# Variants of a minibinder against a Rhodococcus ImmA/IrrE family metallo-endopeptidase

The site on this Rhodococcus ImmA/IrrE family metallo-endopeptidase mixes nonpolar side chains, charged groups and exposed backbone across its strands and loops. A binder has to cover the nonpolar surface while finding partners for the polar groups it takes out of water.

Target sequence: MRELEDLAGANGIAILEGNLPAGERGRWYPGPRIIILQADMPTDWTITALSHELGHATHNHDMSTTDARIHSRQEREADEYAARLLIDPIVFEETERLYSSDTATLAHHLCVTPHLIRVWREMMLREKEGSKRWRLSSLTRQRRG

Starting minibinder, 66 residues: NPSDRIEVFIAGITIDFESDEDLERFAEKFAEASRRYKRRRGSDEELSKEELQEVTVQGYADFKNA

This is the structural model for those sequences.
Amino acid sequence: MRELEDLAGANGIAILEGNLPAGERGRWYPGPRIIILQADMPTDWTITALSHELGHATHNHDMSTTDARIHSRQEREADEYAARLLIDPIVFEETERLYSSDTATLAHHLCVTPHLIRVWREMMLREKEGSKRWRLSSLTRQRRG
Amino acid sequence: NPSDRIEVFIAGITIDFESDEDLERFAEKFAEASRRYKRRRGSDEELSKEELQEVTVQGYADFKNA
Repeated sequence: MRELEDLAGANGIAILEGNLPAGERGRWYPGPRIIILQADMPTDWTITALSHELGHATHNHDMSTTDARIHSRQEREADEYAARLLIDPIVFEETERLYSSDTATLAHHLCVTPHLIRVWREMMLREKEGSKRWRLSSLTRQRRG
Repeated sequence: NPSDRIEVFIAGITIDFESDEDLERFAEKFAEASRRYKRRRGSDEELSKEELQEVTVQGYADFKNA
């Protein structure tokens, strides 16, 4: 938590707590450069929410957009930022090996939300599939030549 | 609309907003009040809790009068 607060401070971002509308855990206000976090959340939910909002801040997202495709992209970018910030690939693989591949179990041991575990897996699957396609294409070309 | 309300906690003060626009206008007044306070104090050091309370009250008053 302190490390994330330091990151926000280094980027001129103020972090406040409050009560947000139902279902919201954080908000990014680009004009004043303020993040508001829902108060009284468990630590792993608070850390995940702060990292997600820092994702919006780092990408300079315009939170006033009404285009659903832009909104979805912004949310995906913020989620992926949070996953990269909070999940170490080596620690993830070790945790999976030691305990299980169950989403709730991994979220518990890695101190993040189950949602963020699903985001991480989708990122890693896309990267592996991209790498696999490149590798197969390269091997096919070599065999011919 | 109660479902759109946002509460913000600053130095033990609770401030309630009906919309994002109100919150943004308050944030501008708060920043202005903070800068004025620091200039008057002659220091750029972070505000203490008591100073932050005073700036928050002033920023809110400025927001309501705008």

Every structure and binding effect described here is computed rather than measured. Each variant is compared with its parent, the best design so far.

1. Note: changing glutamate 7 to arginine is expected to weaken the complex with the target. In the parent, Glu7 sits in the binder's first strand, pairs backbone to backbone with target Asn19, and also hydrogen-bonds to and rests against that residue. The variant cannot be placed reliably, so any loss of these contacts is an inference. Glu7 stays.

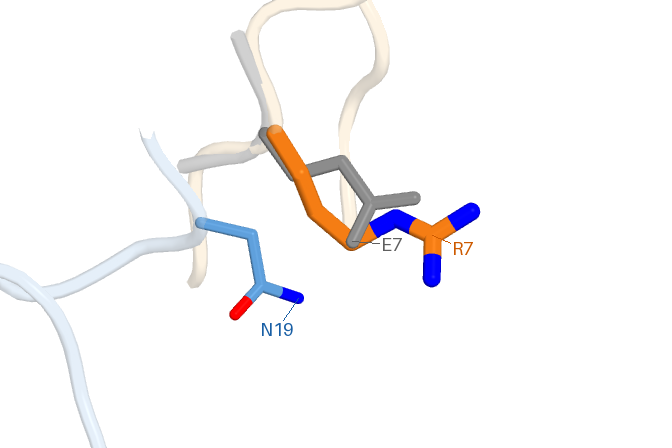
Glutamate 7 to arginine near target Asn19, overlaid on the parent's pose, with the old side chain gray, the new one orange and target residues blue. In every panel, a dashed line is a polar contact in that particular model; the text goes by what most predictions agree on, which may be fewer bonds.

2. Predicted affinity after changing aspartate 4 to asparagine stays about level with the parent's. Binder Asp4, in a loop, only grazes target Pro21, whereas the neutral amide of Asn4 hydrogen-bonds to target Arg27. A bond from a loop may gain little over bonding to water. The change is not kept.

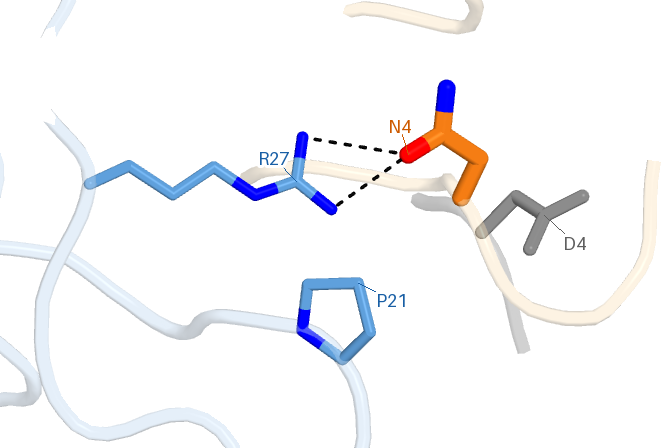
Aspartate 4 to asparagine, with target Pro21 and Arg27.

3. Relative to the parent, changing alanine 31 to glutamine greatly strengthens the predicted association. Ala31, in the binder's first helix, has no lasting contact with the target. Gln31 reaches target Pro32 and Ile34 and hydrogen-bonds to the Pro32 backbone, so its length and amide tip probably both help. Nearby, binder Ala27 now meets Ile34 and binder Glu28 meets Pro32, although Glu7 loses its additional hydrogen bond to target Asn19. This variant becomes the parent.

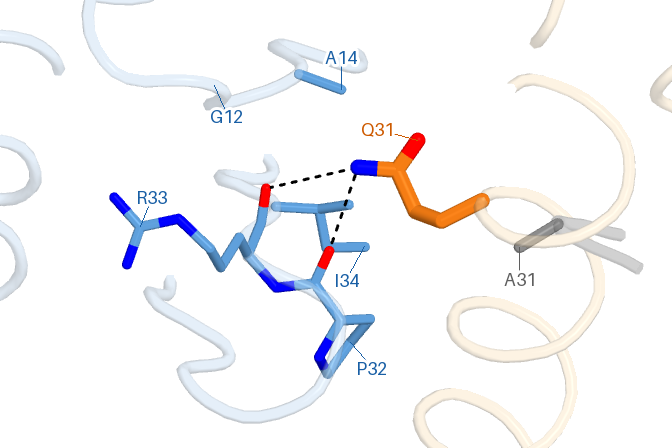
Alanine 31 to glutamine, with target Ala14, Pro32, Arg33 and Ile34.

4. Note: changing aspartate 20 to methionine is expected to weaken the complex severely. Asp20, in the binder's first helix, forms a salt bridge with target Arg27 and lies against target Tyr29, to which it also hydrogen-bonds. Methionine has no charge and accepts hydrogen bonds poorly, which may be why no dependable pose emerges. Asp20 stays.

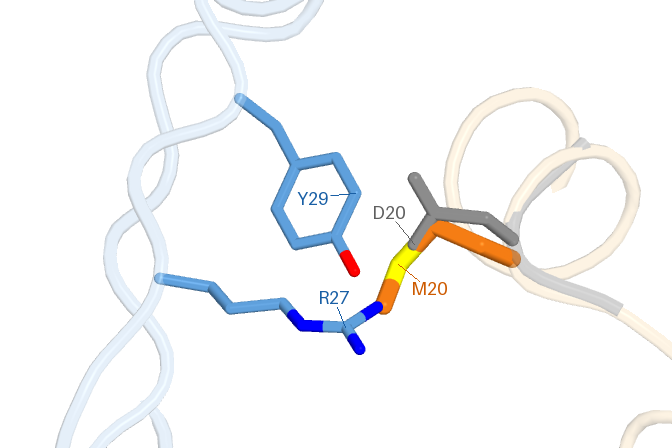
Aspartate 20 to methionine, overlaid on the parent's pose, with target Arg27 and Tyr29.

5. Computed affinity after changing isoleucine 6 to phenylalanine falls below the parent's. Ile6, in the binder's first strand, rests on target Pro21. The ring keeps that contact and adds target Arg27, while binder Glu7 and Phe9 gain interactions with target Asn19. These added contacts do not explain the decline. The parent is retained.

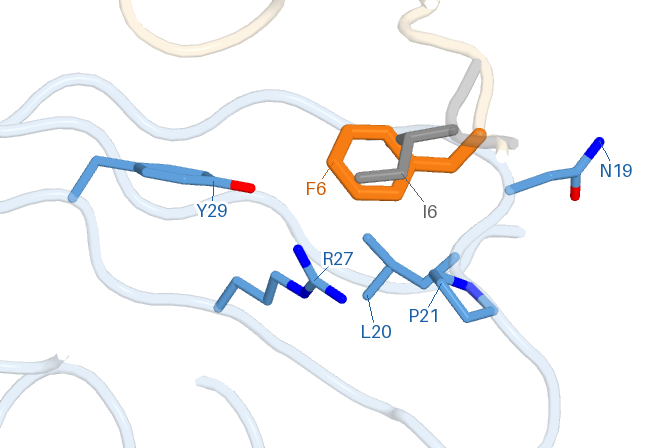
Isoleucine 6 to phenylalanine, with target Asn19, Leu20, Pro21, Arg27 and Tyr29.

6. Relative to the parent, changing glutamate 24 to glutamine, alanine 27 to serine and glutamine 31 to isoleucine greatly weakens the predicted association. In the parent, this helix face covers target Tyr29, Pro32 and Ile34; the variant's placement is uncertain. An isoleucine side chain cannot hydrogen-bond to the Pro32 backbone, and serine brings a hydroxyl to a nonpolar patch, but the effects cannot be separated. None of the changes is kept.

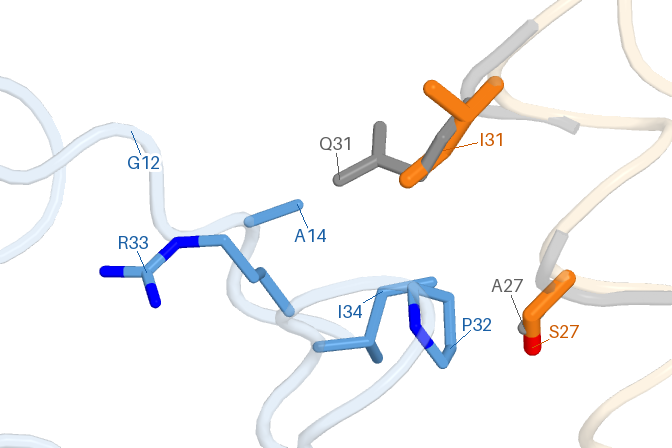
Glutamine 31 to isoleucine and alanine 27 to serine, with target Ala14, Pro32, Arg33 and Ile34.

7. Note: changing phenylalanine 9 to lysine, leucine 23 to isoleucine and glutamine 31 to leucine is expected to weaken the complex. In the binder's strand, Lys9 keeps the backbone pairing with target Glu17 but loses the ring's packing against Glu17, Gly18 and Ala39. In the helix, Ile23 holds target Tyr29 but lets go of Ile36, and Leu31 merely brushes the target, without the bond to Pro32. Thinner packing is a plausible cause, though no single change can be blamed. The parent stands.

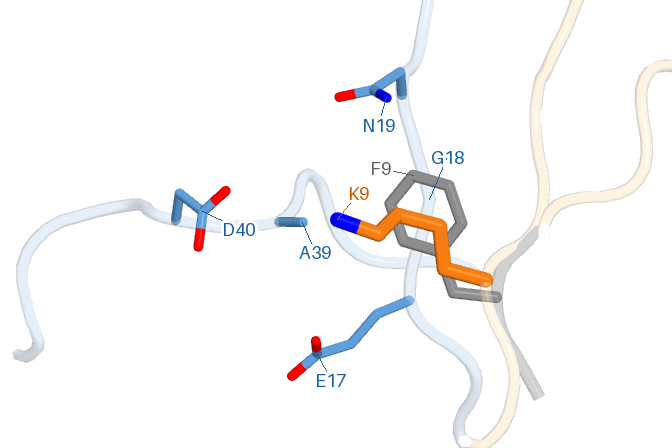
Phenylalanine 9 to lysine, with target Glu17, Gly18, Asn19, Ala39 and Asp40.

8. Predicted affinity after changing aspartate 20 to glycine drops far below the parent's. Glycine removes the carboxylate that engages target Arg27 and Tyr29, and the model settles on no trustworthy pose. It may also loosen the helix, but since helix-friendly methionine fares badly too, the missing carboxylate is the likelier shared cause. Asp20 stays.

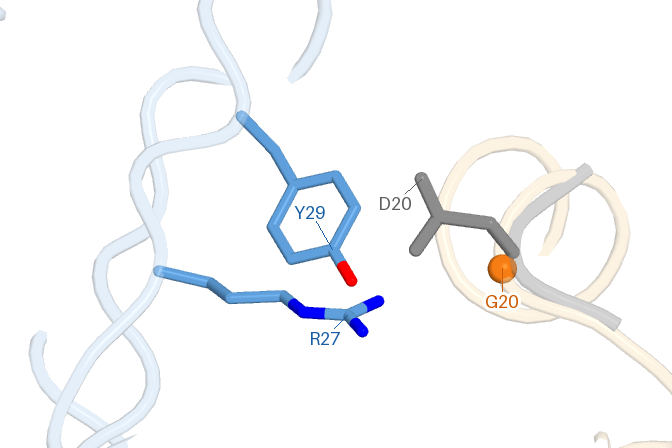
Aspartate 20 to glycine, overlaid on the parent's pose, with target Arg27 and Tyr29.

9. Relative to the parent, changing alanine 27 to valine greatly weakens the modelled association. Val27 still touches target Pro32 and Ile34, but binder Glu28 loses Pro32, Gln31 loses Ile34 and Ile6 loses target Pro21. Valine branches right beside the backbone, which suits helices poorly and may push its neighbours out of position. The change is dropped.

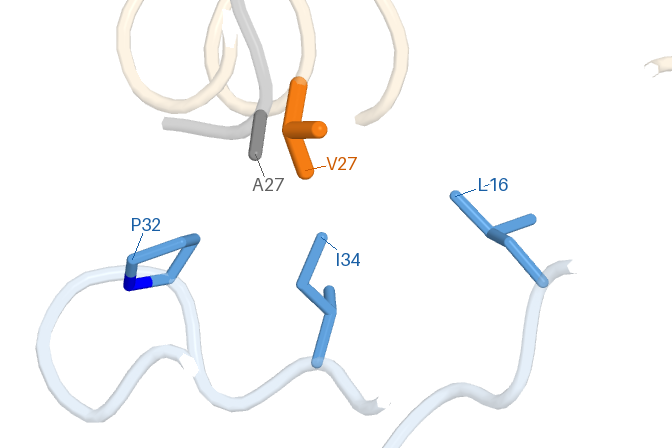
Alanine 27 to valine, with target Leu16, Pro32 and Ile34.

10. Note: changing isoleucine 10 to leucine is expected to weaken the complex. Both side chains reach target Leu16 from the binder's strand, but contacts around target Asn19 rearrange and binder Glu24 loses target Pro32. Branching beside the backbone generally suits strands, so isoleucine may hold this segment in better shape. Ile10 stays.

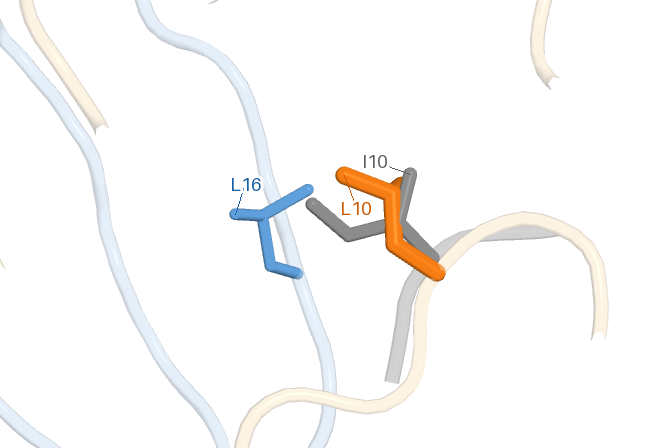
Isoleucine 10 to leucine, with target Leu16.

11. Computed affinity after changing phenylalanine 9 to methionine decreases from that of the parent. Met9 preserves the backbone bond to target Glu17 and the contact with Gly18, but no longer packs against Glu17 or Ala39. A flat ring probably covers this surface better than a flexible chain does. Phe9 stays.

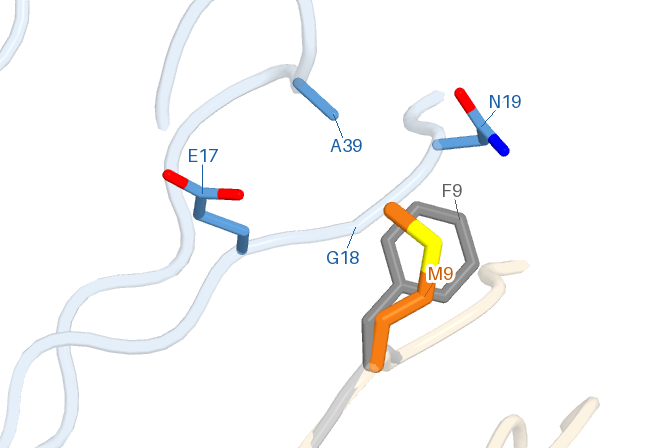
Phenylalanine 9 to methionine, with target Glu17, Gly18, Asn19 and Ala39.

12. Relative to the parent, changing serine 3 to isoleucine, phenylalanine 9 to histidine and aspartate 20 to leucine greatly weakens the predicted association. Binder Ser3, in a loop, only skims target Pro21, whereas Phe9 pairs with target Glu17 and Asp20 engages Arg27 and Tyr29. The variant docks differently, with none of the new residues in steady contact. Disturbing strand and helix together is a likely cause, and the parent is retained.

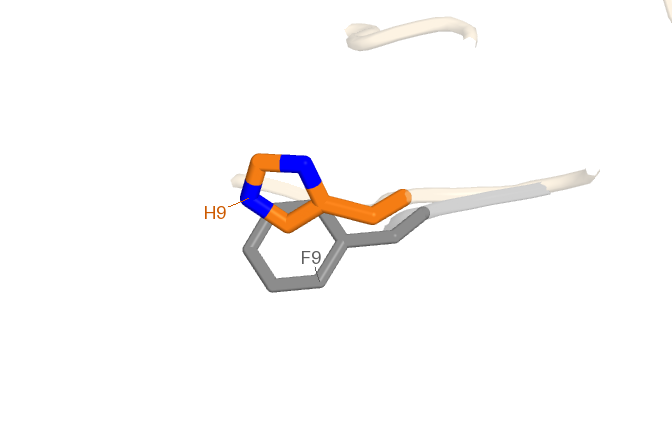
Phenylalanine 9 to histidine, with the parent overlaid on the new pose and no target residue close enough to draw.

13. Note: changing glutamate 7 to lysine, phenylalanine 9 to glutamate and alanine 66 to glutamine is expected to weaken the complex severely. The parent's Glu7 and Phe9 pair with target Asn19 and Glu17, while its terminal Ala66 makes no stable contact. No reliable pose is found. Glu9 would remove the ring and put a negative charge near target Glu17, though its share of the loss is unknown. All three changes are dropped.

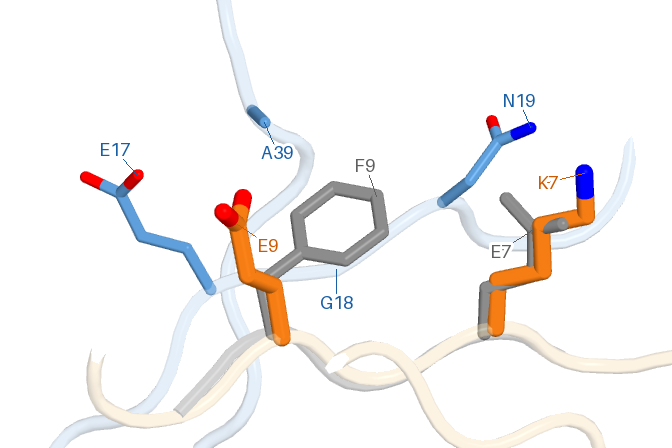
Phenylalanine 9 to glutamate and glutamate 7 to lysine, overlaid on the parent's pose, with target Glu17, Gly18, Asn19 and Ala39.

14. Predicted affinity after changing phenylalanine 30 to tyrosine rises above the parent's. Phe30, in the binder's first helix, has no persistent target contact, whereas Tyr30 lies against target Leu16. The hydroxyl lengthens the side chain and may favor a ring position nearer the interface; no hydrogen bond to the target appears. This variant becomes the parent.

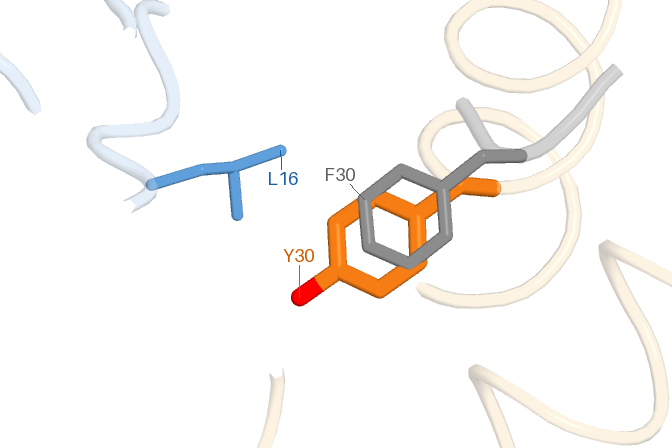
Phenylalanine 30 to tyrosine, with target Leu16.

15. Relative to the parent, changing valine 8 to arginine, glutamate 28 to leucine and glutamine 31 to tyrosine greatly weakens the modelled association. The binder shifts to another pose. Position 8, in the strand, trades packing against target Leu16 for a salt bridge with target Glu5, and position 28 leaves target Pro32. Tyr31 touches target Gly31 and Pro32 but lacks this parent's hydrogen bonds to the backbone of Pro32 and Arg33. The salt bridge apparently cannot offset the combined losses, and the parent stands.

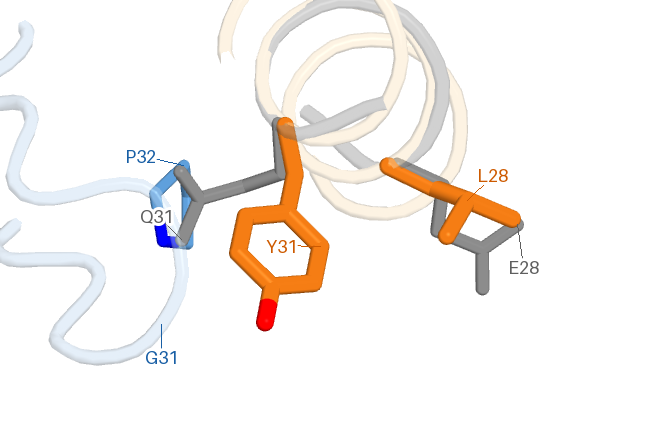
Glutamine 31 to tyrosine and glutamate 28 to leucine near target Gly31 and Pro32, with the parent overlaid on the new pose.

16. Note: changing glutamate 24 to proline is expected to weaken the complex severely. Both residues touch target Tyr29 and Pro32, so the contacts offer no explanation. Proline lacks a backbone amide hydrogen and may distort the binder's first helix. Glu24 stays.

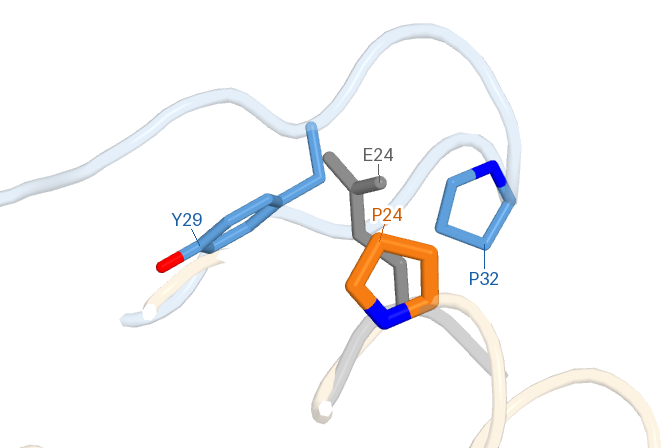
Glutamate 24 to proline, with target Tyr29 and Pro32.

17. Computed affinity after changing alanine 27 to leucine, glutamate 28 to asparagine and glutamate 46 to proline increases over the parent's. Leu27 keeps target Pro32 and Ile34 and adds Tyr29. Asn28 touches Pro32 as Glu28 does, and binder loop position 46 has no steady contact in either design. Leucine branches farther out than valine and may fill the space without straining the helix, but no variant isolates it. All three changes are kept.

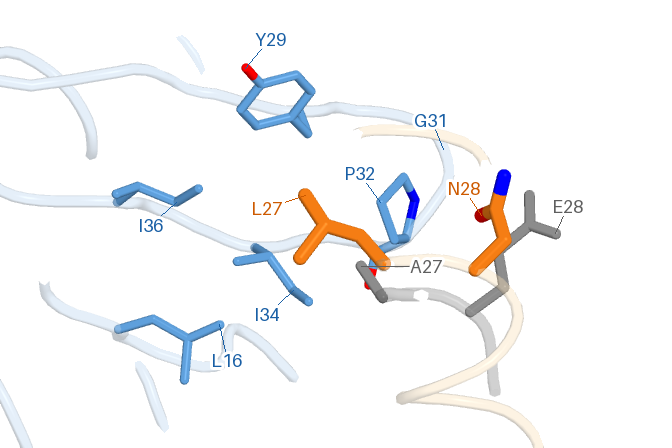
Alanine 27 to leucine and glutamate 28 to asparagine, with target residues including Tyr29, Pro32 and Ile34.

Variant 17 is the best design overall and is predicted to bind far better than the start. It carries Leu27, Asn28, Tyr30, Gln31 and Pro46.

Final sequence: NPSDRIEVFIAGITIDFESDEDLERFLNKYQEASRRYKRRRGSDEPLSKEELQEVTVQGYADFKNA

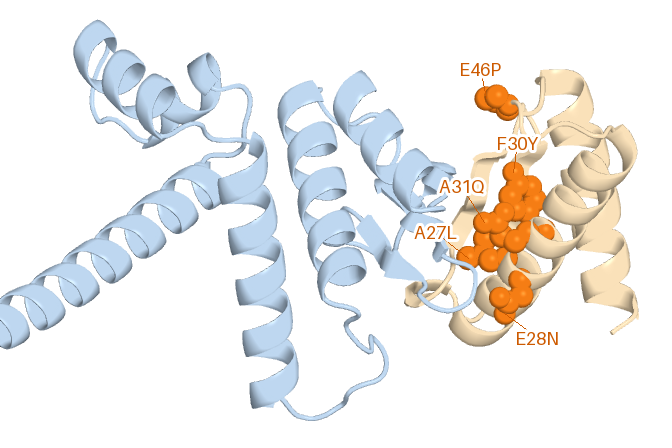
The whole final complex, with the target pale blue, the binder pale orange and side chains that differ from the start as orange spheres.

The predictions favor a binder that presents a strand and a helix together. The strand pairs its backbone with target Asn19 and Glu17 through Glu7 and Phe9, with the phenylalanine ring also covering target Gly18 and Ala39. Branched nonpolar residues flank them: Ile6 on target Pro21, and Val8 and Ile10 on target Leu16.

On the helix, the predictions favor a carboxylate at position 20 for target Arg27 and Tyr29, and a glutamine at 31 for the backbone of target Pro32. Between these polar anchors, leucines at 23 and 27 cover target Tyr29, Pro32, Ile34 and Ile36, though neither is tested alone. Tyrosine is preferred to phenylalanine at 30, and in the final design it rests on target Ile34.

The predictions disfavor removing the Asp20 carboxylate or the Phe9 ring, and placing a positive charge at 7, phenylalanine at 6, leucine at 10, proline at 24 or valine at 27. An added contact alone does not ensure better predicted binding; the side chain's shape also appears to need to suit the strand or helix that carries it.